Scientist: One lysine of our target, a repressor, sits ringed by loops from both chains of an antibody Fv.

The target is: MFSQNLKYLREKKGMEQLDLAKALGRKSASSISEWEKGKYTPKMKTLNEISKLFNVNIDDLMTKDLSSDQNPETIAAHLDYSDLTEEEQKEVENFIDYIRNRRK

The starting Fv is: VH: EVKLQESGGGLVQPGGSLKLSCATSGFTVSDYIMYWVRQTPEKRLEWVAYIMPLRGSTYYPDTVKGRFTISRDNAKNTLYLQMSRLKSEDTAMYYCARDRGLYGMDYWGQGTTVTVSS VL: DIVLTQSPSSLSASLGDTITITCHASQNVHQWLSWYQQKPGNIPKLLIYKASNLQTGVPSRFSGSGSGTGFTLTISSLQPEDIATYYCQQDWGRSVTFGGGTKLEIK

Predicted structure:
């Protein structure tokens, strides 16, 4: 769901991929393009920034179809993962990968 | 609990400059999309600027691009609109508004009036 | 820019009536249309977001419907406090636009 939701949120705000890259502090759109194709999942710090940028909690960003009327909008998520250790951040990333793969 | 209060409006000659402020409380200004929206004497509502959360990317309609600058001071929880090269068409009530992304503009300030007249 | 056209521009109705206001978008805005109420002398107040979702504290006699290019605000059981101008607003894409407003009077 993340790849589809990221593209949808970017388009909703009328952003080119480069605009989103700049909003996330990046010099080029290459990572954005790869994320939207589903090739990579961003690290937790980047997921937190995307969550702040669009006012969407990370769980919804990863698991719900944000283009659908059937899912009520959630409260804006202001999760900050910067206080987690690298090991804890990896554990959260593994959980996100688990959620993504269980639908297959 | 959520409050927005604009200030800095007034009478200014064409070509002049003015800086509006929007003091906010009850939320963190950098966590939301923040707007300046004006209401003309004909009661039309027009967006004039917004600033995104996080790194604060800014956006403007062509009618004000290059003349208006939105900014914020996160330490003071305050939004600003710097207006330059003002025209009579810029005469309006100026509101600041909070936007929750997917939830619309849920809180508006009381507005401050800008009059551009010779 | 996406142009929003509201109809009618003004409307006079009786207490207890059900009235309908329409908003047509020049391009597909999906579900990203909101409705605002502005009572005389007051600031705009959000009524409906995401086409059909009622904002907290708004009476259930207000409802919204539509998607794409055609949207409707319905006010049932019209009350004296509903005297206002109603605006639609879209935010699909970079630009934000408002409809021209519908002034509601109660006779």
């Amino acid at each position: 769901m993340f790849s589809q939701n990221l593209k949808y949120l970017r388009e909703k705000k009328g952003m080119e991929q480069l605009d989103l890259a700049k909003a996330l502090g990046r010099k080029s759109a290459s990572s954005i393009s790869e994320w939207e194709k589903g090739k990579y999942t961003p690290k937790m710090k980047t997921l937190n920034e995307i969550s702040k940028l669009f006012n969407v909690n990370i769980d919804d960003l990863m698991t719900k179809d944000l283009s659908s009327d059937q899912n009520p909008e959630t409260i804006a998520a202001h999760l900050d993962y910067s206080d987690l250790t690298e090991e804890e951040q990896k554990e959260v990333e593994n959980f996100i990968d688990y959620i993504r793969n269980r639908r297959k | 609990e959520v409050k927005l209060q604009e200030s800095g409006g007034g009478l200014v000659q064409p070509g002049g400059s003015l800086k509006l402020s929007c003091a906010t409380s009850g939320f963190t200004v950098s966590d939301y999309i923040m707007y300046w929206v004006r209401q003309t004497p004909e009661k039309r509502l027009e967006w004039v600027a917004y600033i995104m959360p996080l790194r604060g990317s800014t956006y403007y309609p062509d009618t004000v691009k290059g003349r208006f600058t939105i900014s914020r001071d996160n330490a003071k929880n305050t939004l600003y609109l710097q207006m330059s090269r003002l025209k009579s068409e810029d005469t309006a009530m100026y509101y600041c508004a909070r936007d929750r992304g997917l939830y619309g503009m849920d809180y508006w300030g009381q507005g401050t009036t800008v009059t551009v007249s010779s | 820019d996406i142009v929003l056209t509201q109809s009618p521009s003004s409307l006079s109705a009786s207490l207890g009536d059900t009235i309908t206001i329409t908003c047509h978008a020049s391009q597909n805005v999906h579900q990203w249309l909101s409705w605002y109420q502005q009572k005389p002398g007051n600031i705009p107040k959000l009524l409906i977001y995401k086409a059909s979702n009622l904002q907290t504290g708004v009476p259930s006699r207000f409802s919204g419907s539509g998607s794409g290019t055609g949207f409707t605000l319905t006010i049932s059981s019209l009350q004296p406090e509903d005297i206002a101008t109603y605006y639609c607003q879209q935010d699909w894409g970079r630009s934000v636009t408002f409809g021209g407003g519908t002034k509601l009077e109660i006779k």

What surrounds that lysine?

Colleague: Target K12 lies against heavy L102, light W32 and light W92, forms a salt bridge with light D91, and hydrogen-bonds to the backbones of heavy G101 and light G93. Every structure and binding outcome here is computed, not measured. Numbering is sequential along each chain, and residues not marked heavy or light are the target's.

Scientist: I need predicted binding at least as good as the parent's, meaning the best design so far. Does light W92E clear that bar?

Colleague: No, it is predicted to fall far short. The CDR-L3 tryptophan rests against Y8, E11 and K12, whereas the glutamate candidate has no reliable placement. Losing a broad aromatic surface and putting an acid beside E11 probably both hurt.

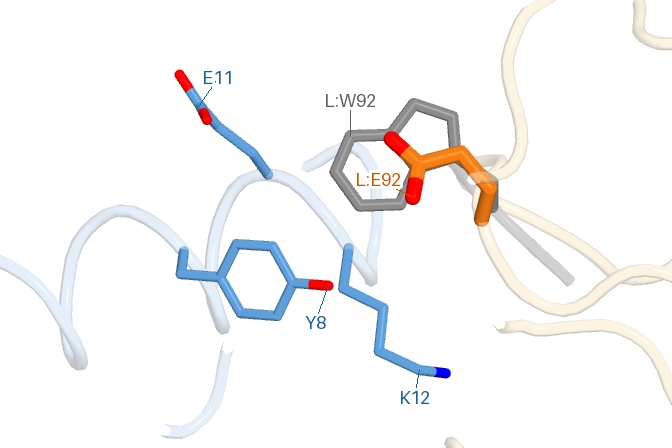
Light W92E is overlaid on the parent's pose, with the old side chain gray, the new one orange, and target Y8, E11 and K12 blue. Dashes in these pictures mark polar contacts in a single prediction; only those that persist from model to model count as bonds in the text.

Scientist: Is heavy G101R predicted to bind more strongly than the parent?

Colleague: No, more weakly. Arginine at this CDR-H3 position reaches N55 but gives up the backbone hydrogen bond to K12, apparently a poor trade.

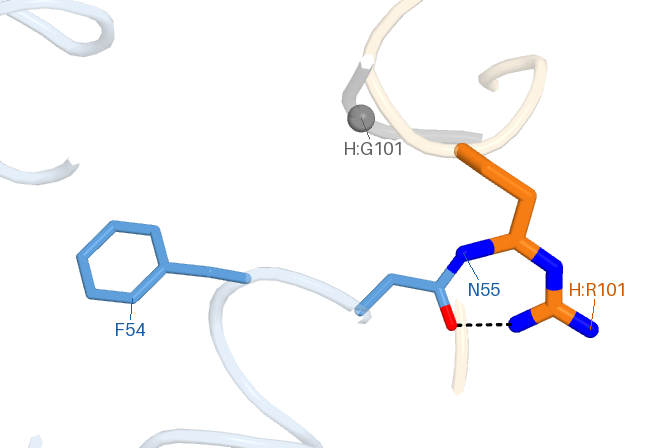
Heavy G101R is shown with target F54 and N55.

Scientist: Is binding preserved with heavy M52F + heavy Y103R + light Q31G + light G93D?

Colleague: No, predicted binding drops sharply. In the parent, heavy M52 touches K13, M15 and L53, heavy Y103 touches T74, and light Q31 and light G93 bond to the backbones of S67 and K12. The candidate finds no convincing pose, and no single substitution can be blamed.

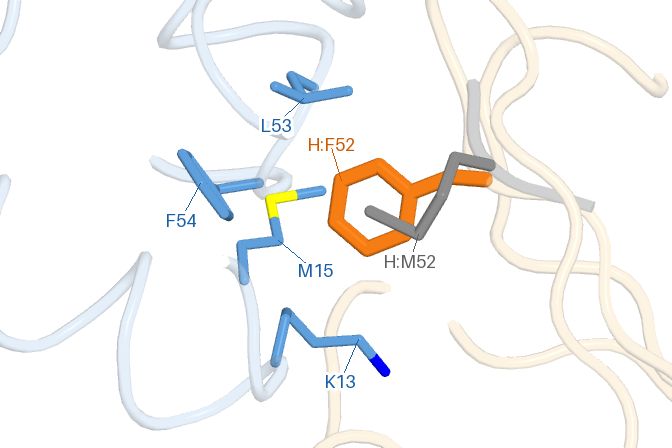
Heavy M52F is overlaid on the parent's pose near target K13, M15 and L53.

Scientist: Does heavy L102K at least match the parent?

Colleague: No, it is predicted to be far worse. The CDR-H3 leucine lies against K12, and with lysine there the pose becomes uncertain. Repulsion between the positive charges is a plausible cause.

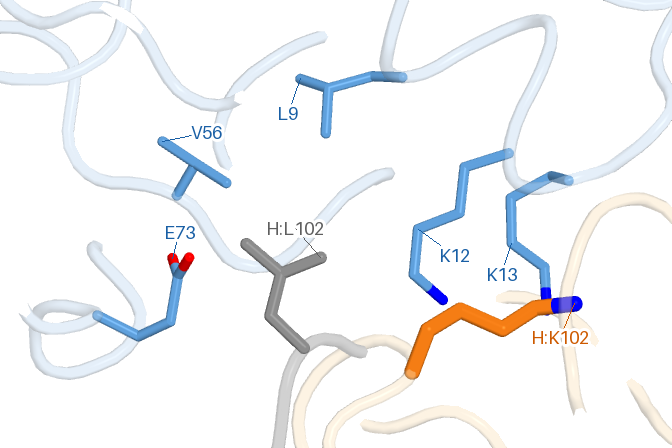
Heavy L102K is overlaid on the parent's pose near target L9, K12 and K13.

Scientist: Is heavy L54I a stronger binder?

Colleague: No, it is modelled as equivalent. This CDR-H2 side chain keeps E49 and adds K52 and L53, without evident benefit, so leucine stays.

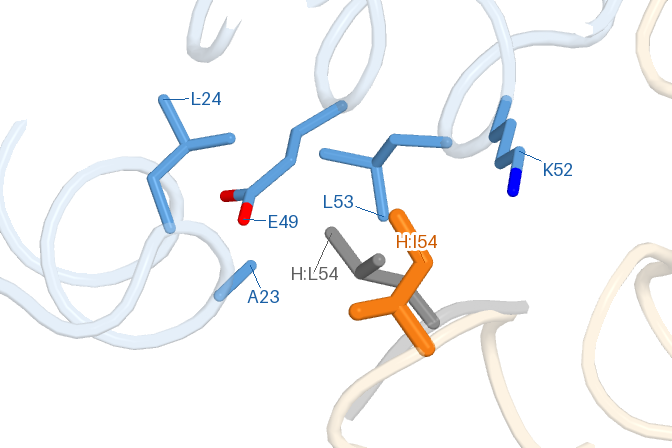
Heavy L54I is shown with target E49, K52 and L53.

Scientist: Does binding hold up with heavy G101K?

Colleague: No, predicted binding is reduced. Like arginine, lysine exchanges the backbone bond to K12 for contact with N55. Heavy M52 also loses M15.

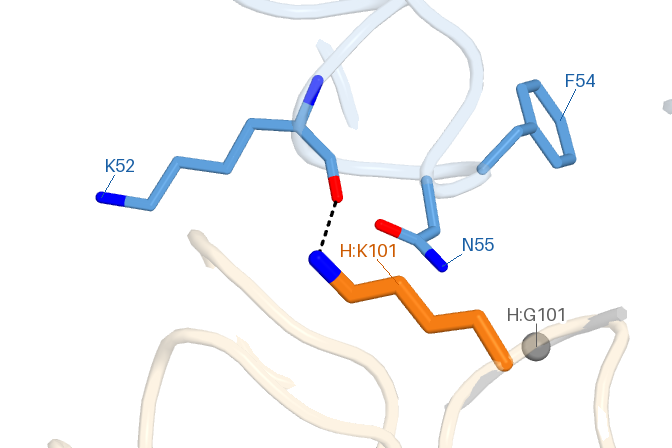
Heavy G101K is shown near target F54 and N55, with the parent overlaid on the new pose.

Scientist: Does heavy I33E meet the parent's standard?

Colleague: Yes, and it is predicted to surpass it. Isoleucine in CDR-H1 merely leans on K13, while glutamate forms a salt bridge, which likely explains the gain. This candidate becomes the parent.

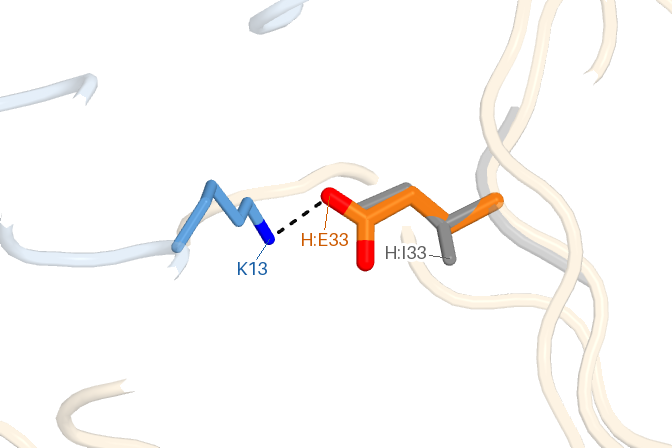
Heavy I33E is shown with target K13.

Scientist: Does heavy Y59W strengthen binding?

Colleague: Yes, it is predicted to be stronger, and is carried forward. The CDR-H2 tyrosine only grazes M15, while the larger tryptophan rests against D19, though that contact need not be the cause.

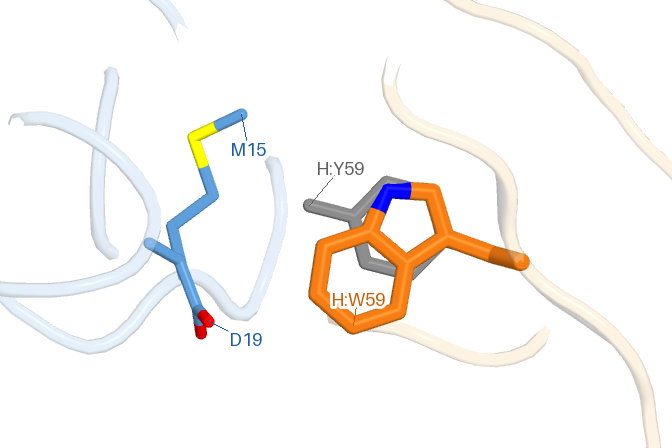
Heavy Y59W is shown with target M15 and D19.

Scientist: Is binding preserved with light S52Y?

Colleague: Yes, predicted binding is essentially preserved. The CDR-L2 serine has no lasting contact, tyrosine just brushes Q70 and N71, and light N53 loses its hydrogen bond to N71. The parent stays.

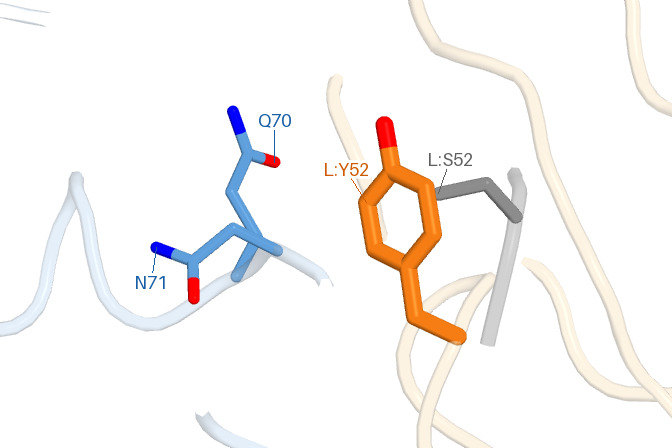
Light S52Y is shown with target Q70 and N71.

Scientist: Does heavy S30W + heavy M52I + heavy G101T + light W32V clear the bar?

Colleague: No, it is predicted to fall short. Light V32 keeps K12 but loses the tryptophan's packing and hydrogen bond with Y8. Heavy I52 loses K13, and heavy W30 finds no partner. Heavy T101 moves its backbone bond from K13, its partner in this parent, to K12 and also engages F54. Losing Y8 may matter, but the effects are entangled.

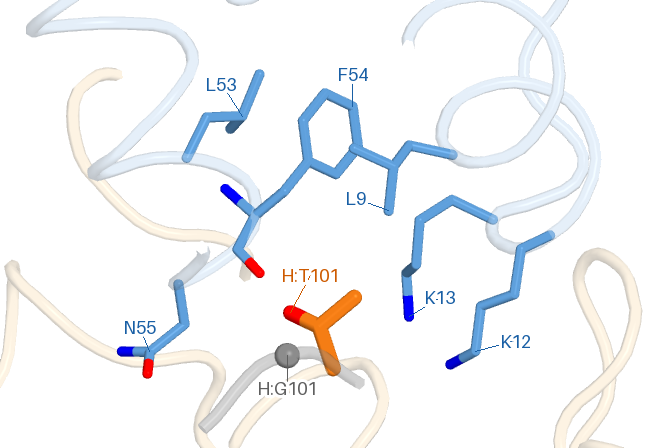
Heavy G101T is shown near target K12, K13 and F54, with the parent overlaid on the new pose.

Scientist: Is heavy V29I + heavy E33I + heavy G101T + heavy L102D stronger than the parent?

Colleague: No, it is modelled as far weaker. Heavy I33 gives up the K13 salt bridge, and heavy T101 trades its backbone bond for contact with F54 and N55. Heavy D102 only skims K12, where leucine nestled against L9 and K12. Heavy position 29 stays off the interface. Several losses probably add up.

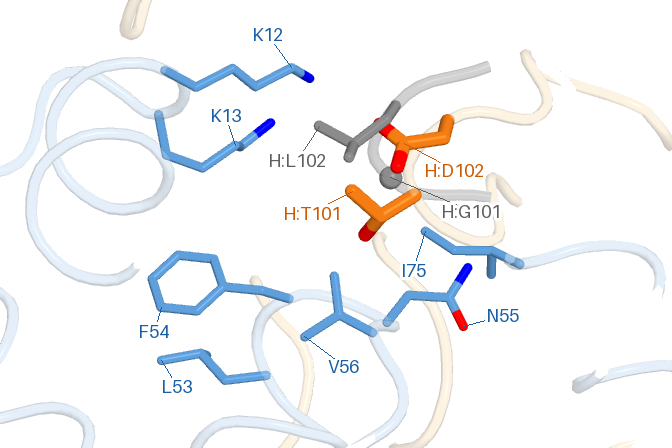
Heavy L102D + heavy G101T is shown with target K12, K13, F54 and N55.

Scientist: Is binding retained with heavy D31N + heavy L54T + heavy L102P + light R94K?

Colleague: No, the predicted loss is large. Heavy N31 and light K94 lose the salt bridges to K52 and D19, respectively, even though lysine keeps arginine's charge. Heavy T54 loses E49, and heavy P102 leaves L9 and K12. Proline may also distort the loop, since heavy G101 loses its backbone bond, but no substitution is isolated.

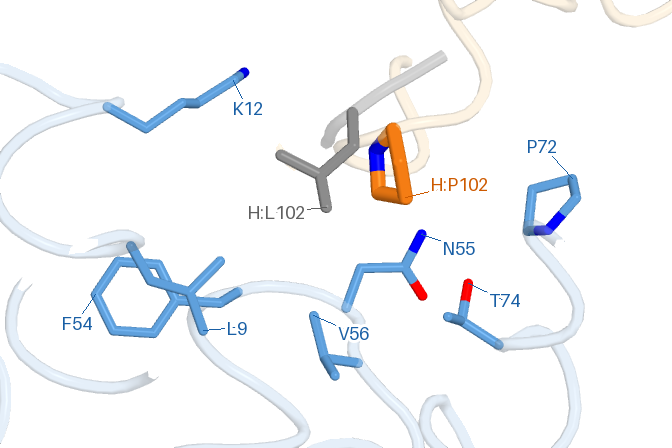
Heavy L102P is shown with target L9, K12, F54 and N55.

Scientist: Is heavy R55E at least as good as the parent?

Colleague: No, it falls far short in the prediction. The CDR-H2 arginine pairs with E49, bonds to the A23 backbone and lies along L24 and G25. Glutamate only touches A23 and G25, losing both polar links, and E49 probably repels it.

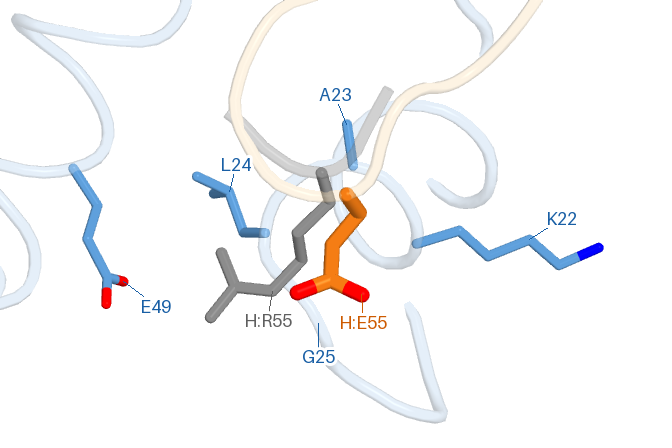
Heavy R55E is shown with target A23, G25 and E49.

Scientist: Does heavy W59N bind more strongly?

Colleague: No, it is predicted to be equivalent, so tryptophan stays. Asparagine loses D19 and makes no stable contact of its own. The contacts therefore don't explain tryptophan's advantage over tyrosine.

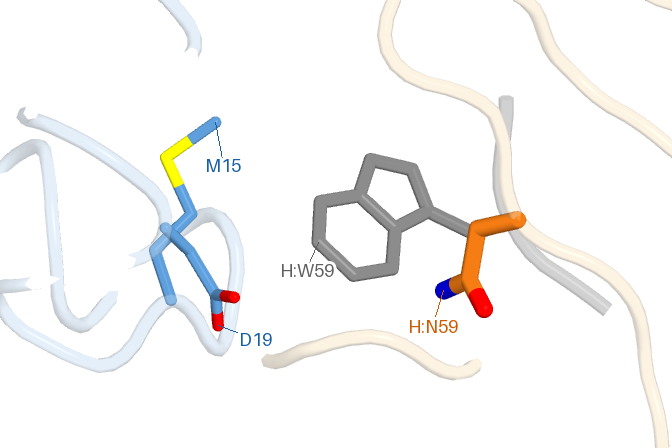
Heavy W59N is shown with target M15 and D19.

Scientist: Is binding preserved with heavy Y35R + light H30K + light S52Y + light S95E?

Colleague: Predicted binding is preserved and improved, making this the parent. The pose shifts, and light Y52 bonds to D69 and the backbones of Q70 and N71 while resting on N71 and P72. Light K30 still only grazes Y8, light E95 stays clear of the target, and heavy R35 comes close to the like-charged K13. Elsewhere, heavy M52 trades K13 for A23, and heavy W59 trades D19 for K13. Light S52Y alone is neutral, so the credit belongs to the combination.

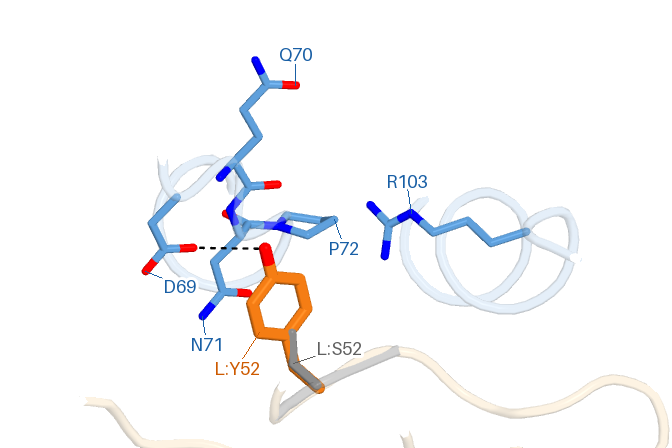
Light S52Y is shown near target D69, Q70, N71 and P72, with the earlier parent overlaid on the new pose.

Scientist: Does light G93T match this parent?

Colleague: No, it is predicted to fall far short. The CDR-L3 glycine bonds backbone to backbone with K12, which threonine hardly reaches, and heavy M52 and heavy W59 lose contacts too. A side chain probably obstructs that close approach.

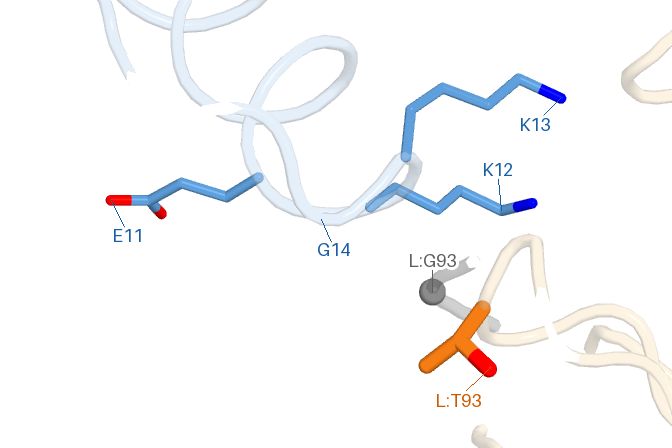
Light G93T is shown with target K12, K13 and G14.

Scientist: Is light G93E a stronger binder?

Colleague: No, it is computed to be far weaker. The same backbone bond disappears and the pose shifts. Even an acid near these lysines fails, suggesting that glycine's small size or flexibility is what counts.

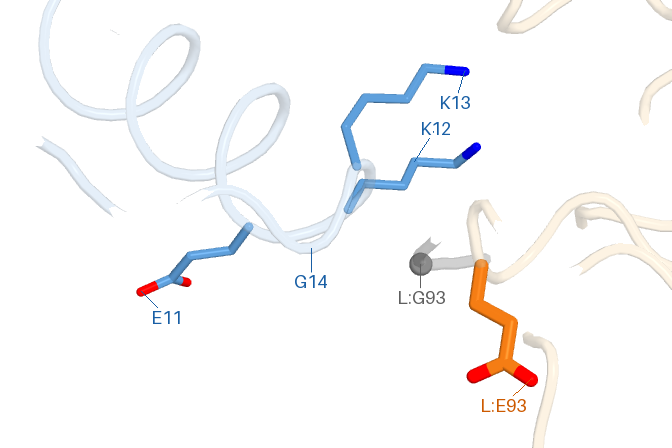
Light G93E is shown with target K12, K13 and G14.

Scientist: Does binding hold up with light Y52L?

Colleague: Yes, it is essentially preserved in the prediction, and the parent stays. Leucine loses all of tyrosine's contacts from D69 to P72 as the pose shifts, so those hydrogen bonds appear dispensable.

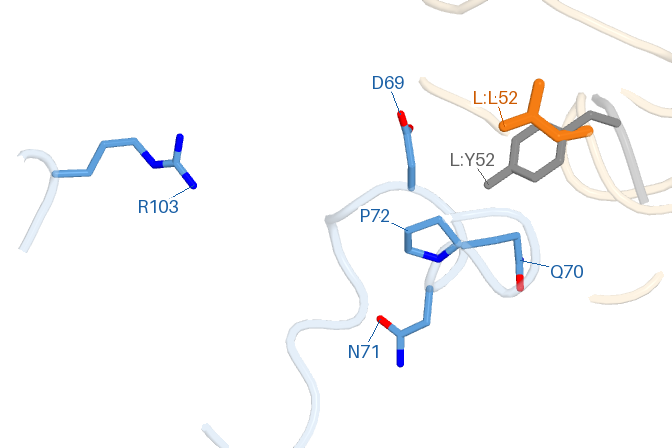
Light Y52L is shown with target D69, Q70, N71 and P72.

Scientist: Which design is best overall?

Colleague: The one carrying heavy I33E + heavy Y35R + heavy Y59W + light H30K + light S52Y + light S95E. It is predicted to bind far better than the start, with a confidently modelled interface.

Its sequence is: VH: EVKLQESGGGLVQPGGSLKLSCATSGFTVSDYEMRWVRQTPEKRLEWVAYIMPLRGSTWYPDTVKGRFTISRDNAKNTLYLQMSRLKSEDTAMYYCARDRGLYGMDYWGQGTTVTVSS VL: DIVLTQSPSSLSASLGDTITITCHASQNVKQWLSWYQQKPGNIPKLLIYKAYNLQTGVPSRFSGSGSGTGFTLTISSLQPEDIATYYCQQDWGREVTFGGGTKLEIK

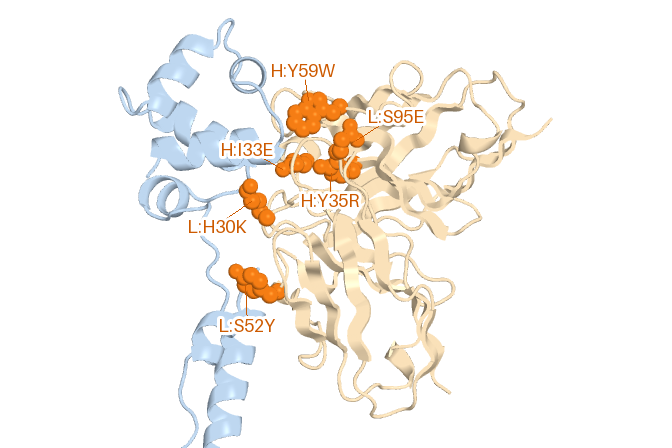
The final complex shows the target in pale blue, the binder in pale orange and the substituted side chains as orange spheres.

Scientist: What does this target want from a binder?

Colleague: The predictions favor enclosing K12 with aromatic and aliphatic side chains at light W92, heavy L102 and probably light W32, with light D91 supplying the countercharge and glycine at light 93 allowing the backbone bond. They also favor an acid at heavy 33 for K13 and arginine at heavy 55 for E49 and the A23 backbone. The salt bridges from heavy D31 to K52 and light R94 to D19 may help, though neither is tested alone. Heavy 54, heavy 59 and light 52 tolerate some variation, and extra contacts there need not improve predicted binding. The things to avoid are charge in place of the packing around K12, long basic side chains at heavy 101, an acid at heavy 55 and added bulk at light 93.